# Editing a minibinder against an RHS repeat domain-containing protein

The target is an RHS repeat domain-containing protein from *Xenorhabdus koppenhoeferi*.

Target sequence, possibly a single domain: EITLADGVTQKLEYDSEHRVAAVTDGEGRTTRYTYGAFDLLNQVTRPDGTTLHFSYDRLTRLNSVTASTGETYR

Starting binder sequence: SRERLYALASEAMADPIAFFESLNLSPSEFMQVASKFSIVMPALNRVAAASPEDLEEKIENFEEALEDFDEVIQEILANQ

A model of the two together, with the target as the first chain:
Amino acid sequence: EITLADGVTQKLEYDSEHRVAAVTDGEGRTTRYTYGAFDLLNQVTRPDGTTLHFSYDRLTRLNSVTASTGETYR
Amino acid sequence: SRERLYALASEAMADPIAFFESLNLSPSEFMQVASKFSIVMPALNRVAAASPEDLEEKIENFEEALEDFDEVIQEILANQ
């Protein structure tokens, strides 16, 4: 996977499909992104390892967001 | 302004969950903001992947998505 630095306070890394896969802040904390069908944002992983999952309906509209702790928003 | 929009994008992308929490959002407000954010990231990815011929169009689309994201946030903050 190719890594690019884009500034003093943030470093952006891209996956093999040229999508933003990680953002590292000036404190060295990294937030990671994954993508699913139609390149829709699928999951955000916080620096502490907890995750937020994005679910979409058949019209690709955001339907719910679910935390790895079990909470669901919608 | 463009400068403020790009600063907003940088702040949100660094830790989106922390950013959303800082806004003290109700569950419905959270979904509104998250929905707009879920459009911003793919739009940015399209800029990153764009050919020189398509780049201006992809940037315009990204800025539009980002403006929508900002608008929802500003409306929410105004009502607090």

All structures and effects described here come from computational prediction, not measurement.

## 1. A14N

Binder A14, in helix 1, makes a backbone hydrogen bond to target T31. With A14N, predicted binding improves, and the edit enters the working design.

The asparagine keeps that bond, adds one to target Q10 and rests against target D25. Nearby, binder S10 gains a hydrogen bond to target Q10, and binder M13 meets target V23. The amide probably helps by tying helix 1 into this polar patch.

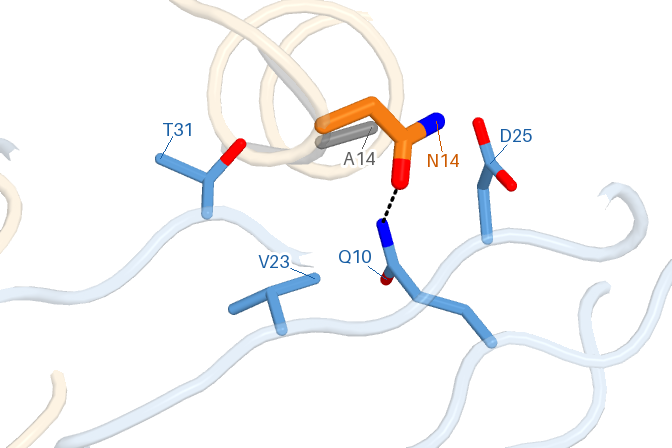
A14N with the old side chain in gray, the new one in orange, and target Q10, V23, D25 and T31 in blue. In every panel, a dashed line is a polar contact in that particular model; the discussion ignores those that don't recur across predictions.

## 2. F37I

Binder F37, in helix 3, lies against target Y33 and L41. In terms of predicted binding, F37I is a large step backward from the working design.

The binder can no longer be placed reliably on the target. Isoleucine is hydrophobic too, but its short, branched shape probably cannot replace the flat ring. F37 stays.

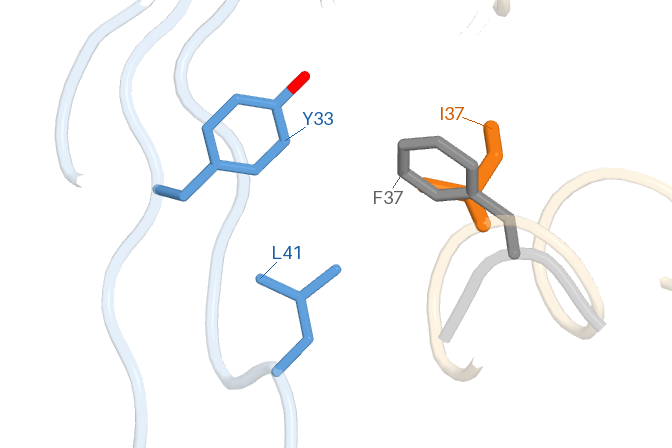
F37I beside target Y33 and L41.

## 3. S38L

Binder S38, in helix 3, contacts target Y56. The likely effect of S38L is that modelled binding gets much weaker.

Leucine reaches target L41, F54, Y56 and L62, but binder M13, F37 and N45 lose their packing against target V23, L41 and Y35, respectively. The added bulk may prop the binder out of position, so more local contact need not mean a better fit. The edit is dropped.

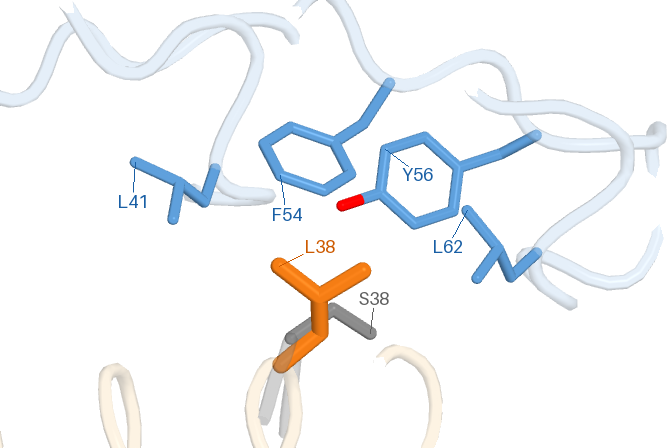
S38L among target L41, F54, Y56 and L62.

## 4. N14L

Binder N14, in helix 1, hydrogen-bonds to target Q10, touches D25 and makes a backbone bond to T31. For variant N14L, predicted affinity is lower than for the working design.

Leucine keeps the backbone bond and touches target Q10 and D25, but its side chain cannot hydrogen-bond. Binder M13 and M31 also lose contact with target V23 and N63, respectively. Asparagine stays, and its lead over both alanine and leucine suggests that the amide matters more than bulk.

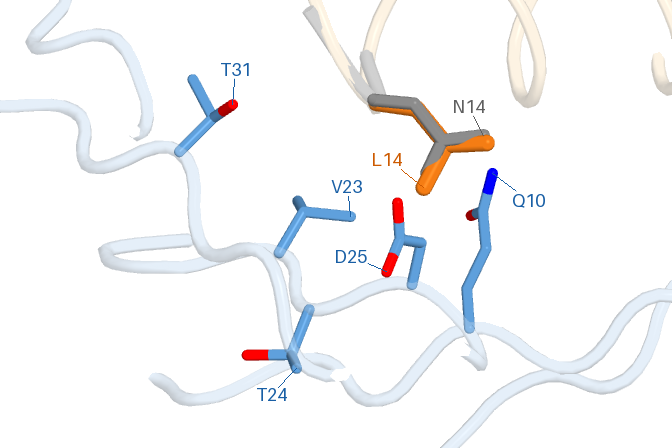
N14L near target Q10, V23, D25 and T31.

## 5. A18Y

Binder A18, in helix 2, only grazes target R46. Following A18Y, the target is expected to be bound less well than by the working design.

Tyrosine makes the same marginal contact, so the contacts do not explain the loss. A18 stays.

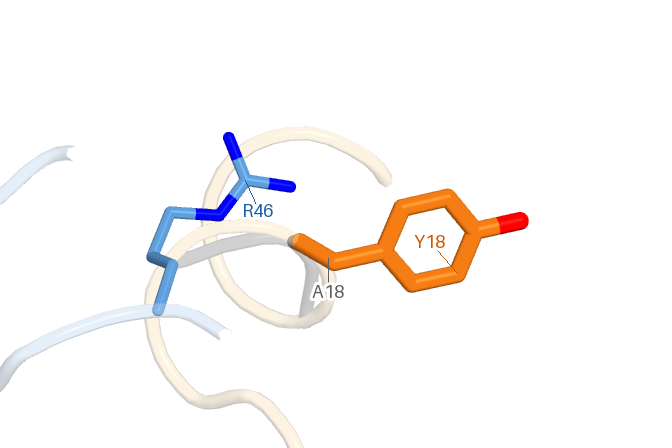
A18Y beside target R46.

## 6. E21Y

Binder E21, in helix 2, forms a salt bridge with target R46. Compared with the working design, E21Y is predicted to leave affinity about the same.

Tyrosine gives up the salt bridge for a hydrogen bond to target Y73, plausibly an even trade. The working design keeps E21.

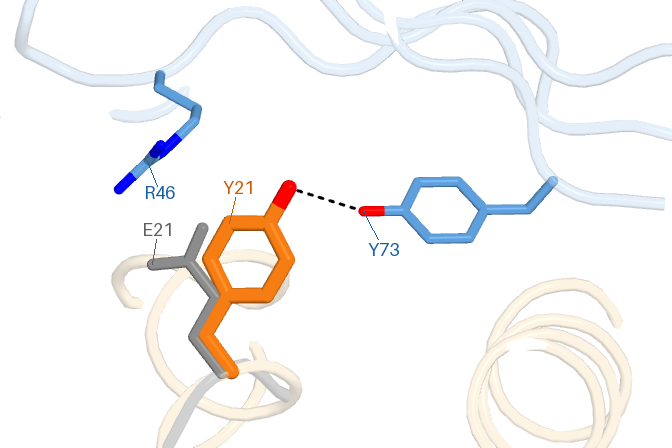
E21Y with target R46 and Y73.

## 7. N45M

Binder N45, in helix 3, sits against target R19 and Y35 and hydrogen-bonds to both Y35 and the backbone of V20. With N45M, predicted binding weakens sharply.

No dependable arrangement of the complex emerges. Methionine cannot reproduce the amide's hydrogen bonds, which probably anchor this part of the helix. N45 is retained.

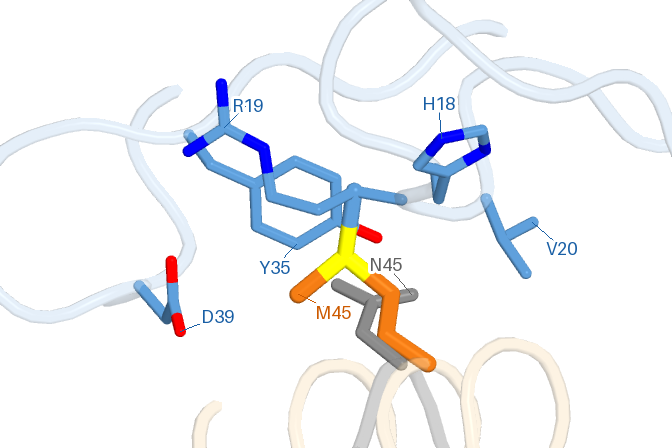
N45M among target H18, R19, V20, Y35 and D39.

## 8. A12V/A34G

Binder A12, in helix 1, brushes target Y33, while binder A34, in helix 3, lightly contacts target F54, L62 and V65. For computed binding, A12V/A34G is a major setback from the working design.

The binder's placement becomes uncertain. Valine might crowd its surroundings and glycine might loosen its helix, but their effects cannot be separated. Neither edit is kept.

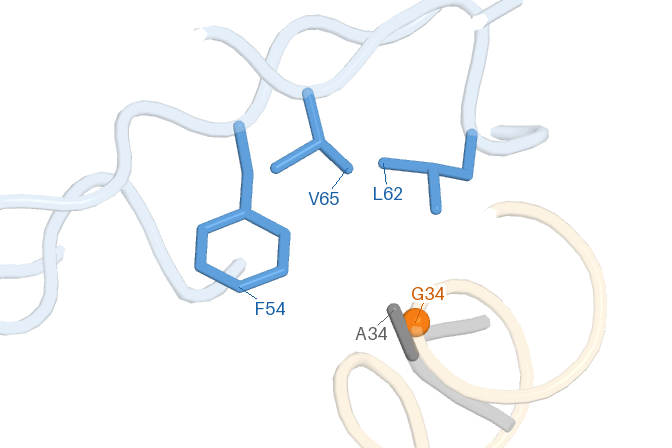
A34G near target F54, L62 and V65.

## 9. P16V/S35W

Binder P16, in helix 2, rests on target Y33 and V44, and binder S35, in helix 3, meets target L62. The expected effect of P16V/S35W is that binding gets much weaker.

Valine finds no lasting contact, while tryptophan lies against target R61 and L62. Binder M31 and N45 lose their packing with target N63 and Y35, respectively. Losing the rigid proline, adding a bulky ring, or both could be responsible. The pair is dropped.

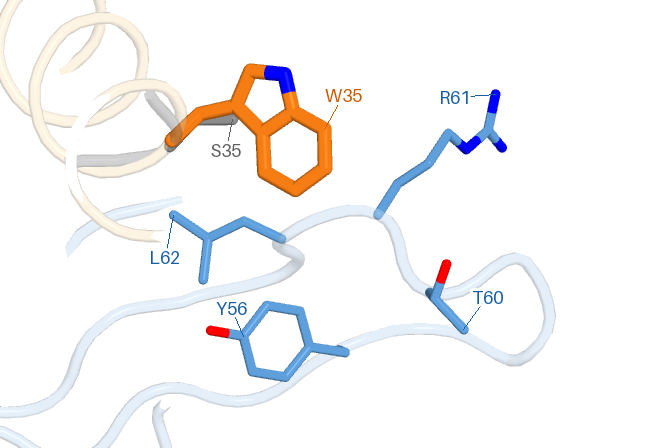
S35W with target Y56, T60, R61 and L62.

## 10. M13L/F30M

Binder M13, in helix 1, touches target V23 and makes a backbone hydrogen bond to Y33. Binder F30, in helix 3, lies against target V65 and Y73. For variant M13L/F30M, computed affinity is lower than for the working design.

Leucine keeps the old contacts and adds packing against target Y33, and binder Y6 reaches target L4. Binder M30 holds target Y73 but loses V65. This variant alone cannot assign the loss to either edit, and the working design is unchanged.

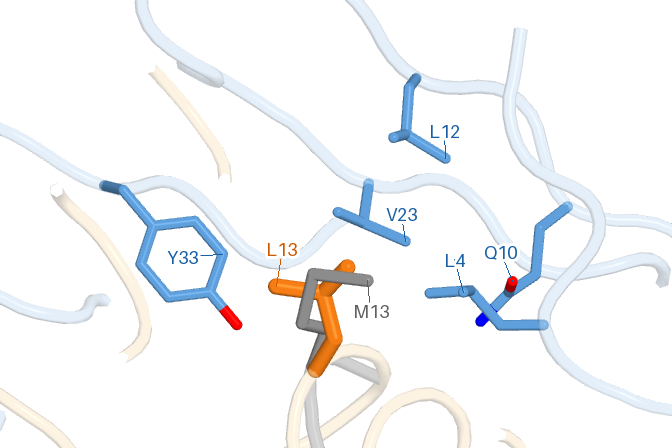
M13L among target L4, Q10, L12, V23 and Y33.

## 11. M13L

Binder M13, with its contact to target V23 and backbone bond to Y33, is now edited alone. Following M13L, the target is predicted to be bound better than by the working design, and the edit is carried forward.

Leucine preserves both interactions, and both it and binder Y6 now touch target L4. Its less flexible side chain may seat helix 1 better on this hydrophobic patch. The comparison also points to F30M as the liability in variant 10, perhaps through the lost contact with target V65.

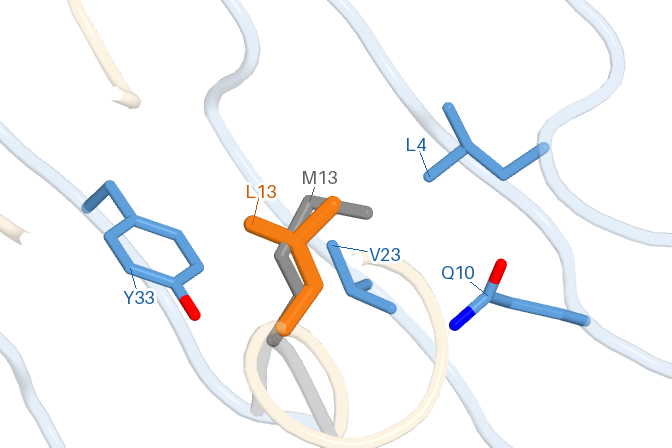
M13L with target L4, Q10, V23 and Y33.

## 12. M41T

Binder M41, in helix 3, nestles against target V20 and Y33. Compared with the working design, M41T is predicted to reduce affinity greatly.

The modelled binder has no well-defined position on the target. Threonine is probably too short and polar to cover this hydrophobic surface, and it is less suited to a helix. M41 stays.

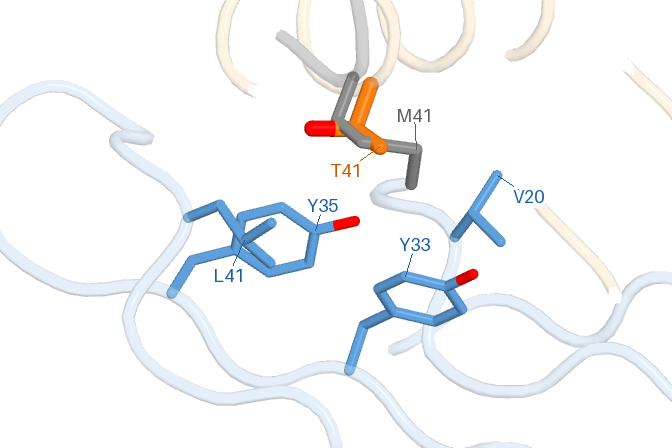
M41T near target V20, Y33, Y35 and L41.

## 13. F37Y

This edit adds a hydroxyl to binder F37, the helix 3 ring that contacts target Y33 and L41. With F37Y, modelled binding weakens severely.

The complex is too uncertain for contacts to be read. The hydroxyl may lack room or a polar partner. Together with F37I, this suggests that the site needs both the shape and the nonpolar character of phenylalanine, which is kept.

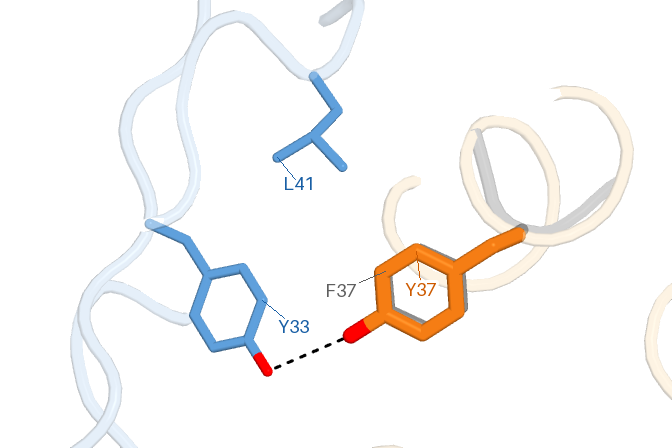
F37Y beside target Y33 and L41.

## 14. S38A/P42K

In helix 3, binder S38 contacts target Y56, and binder P42 skims target D39. In terms of predicted binding, S38A/P42K is an improvement over the working design, and both edits are adopted.

Alanine only brushes target L41 and Y56, while lysine hydrogen-bonds to the backbone of target F38. That bond may help, and both new residues favor helices more than those they replace. Neither is tested alone, so the credit belongs to the pair.

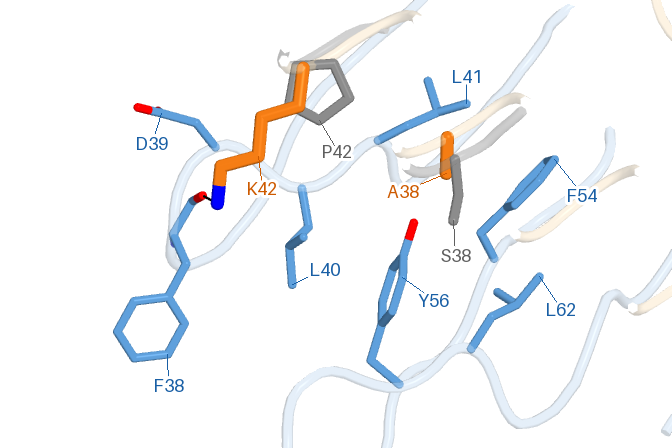
S38A/P42K with target F38, D39, L41 and Y56 among the surrounding residues.

## 15. A9N

Binder A9, in helix 1, makes glancing contact with target L4. The predicted effect of A9N is that binding gets far weaker.

Asparagine forms no consistent contact, and binder Y6 loses its hold on target L4. A larger, polar side chain may disturb how helix 1 sits at this hydrophobic spot. A9 stays.

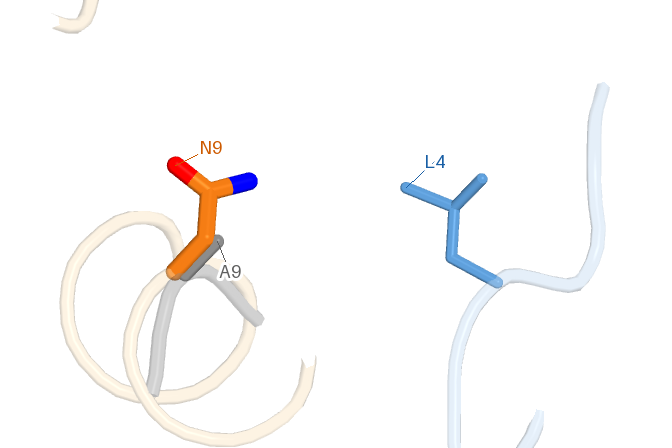
A9N beside target L4.

## 16. A34Q

Binder A34, in helix 3, lies just within reach of target F54, L62 and V65. For variant A34Q, predicted affinity is far lower than for the working design.

No trustworthy bound arrangement is found. Glutamine probably pushes a long polar group into a tight hydrophobic space. A preference for alanine would also fit variant 8, although glycine is not isolated there. The edit is dropped.

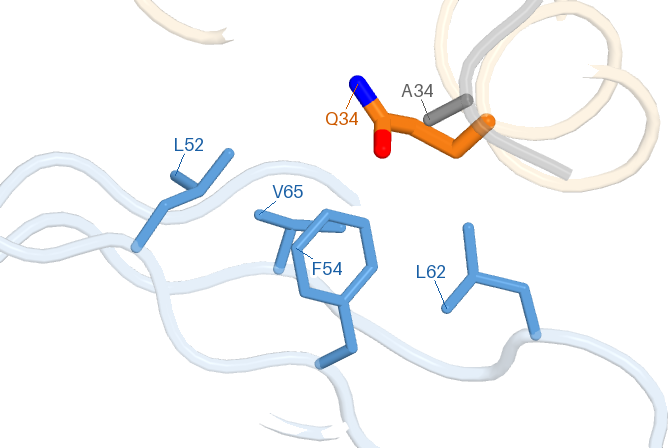
A34Q among target L52, F54, L62 and V65.

## What this target wants from a binder

The best design carries M13L/N14/A38/K42 in place of the starting residues, that is, the edits M13L/A14N/S38A/P42K, and is predicted to bind far better than the starting design, with a confidently modelled interface.

Final binder sequence: SRERLYALASEALNDPIAFFESLNLSPSEFMQVASKFAIVMKALNRVAAASPEDLEEKIENFEEALEDFDEVIQEILANQ

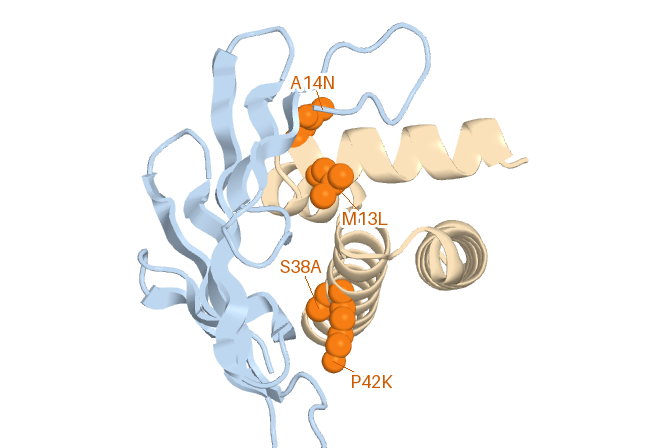
The final complex, with the target in pale blue, the binder in pale orange and side chains that differ from the start as orange spheres.

The predictions favor a binder whose helix 3 carries the core of the interface. That means phenylalanine at 37 against target Y33 and L41, a long hydrophobic methionine at 41 against target V20 and Y33, and asparagine at 45 to hydrogen-bond with target V20 and Y35. They also favor phenylalanine at 30, a small alanine at 34, and alanine at 38 paired with lysine at 42. Binder M31 makes broad contact around target L62 to V65, though no variant tests it.

In helix 1, they favor alanine at 9, leucine at 13 against target V23, and an amide at 14 for target Q10. Further along, binder P16 covers target Y33 and V44, while binder D15 and E21 form salt bridges with target R46, although position 21 also tolerates tyrosine.

The predictions argue against bulk at binder positions 18 and 38, larger polar residues at 9 and 34, hydrophobic replacements for the amides at 14 and 45, a short polar residue at 41, and even a small change to the ring at 37.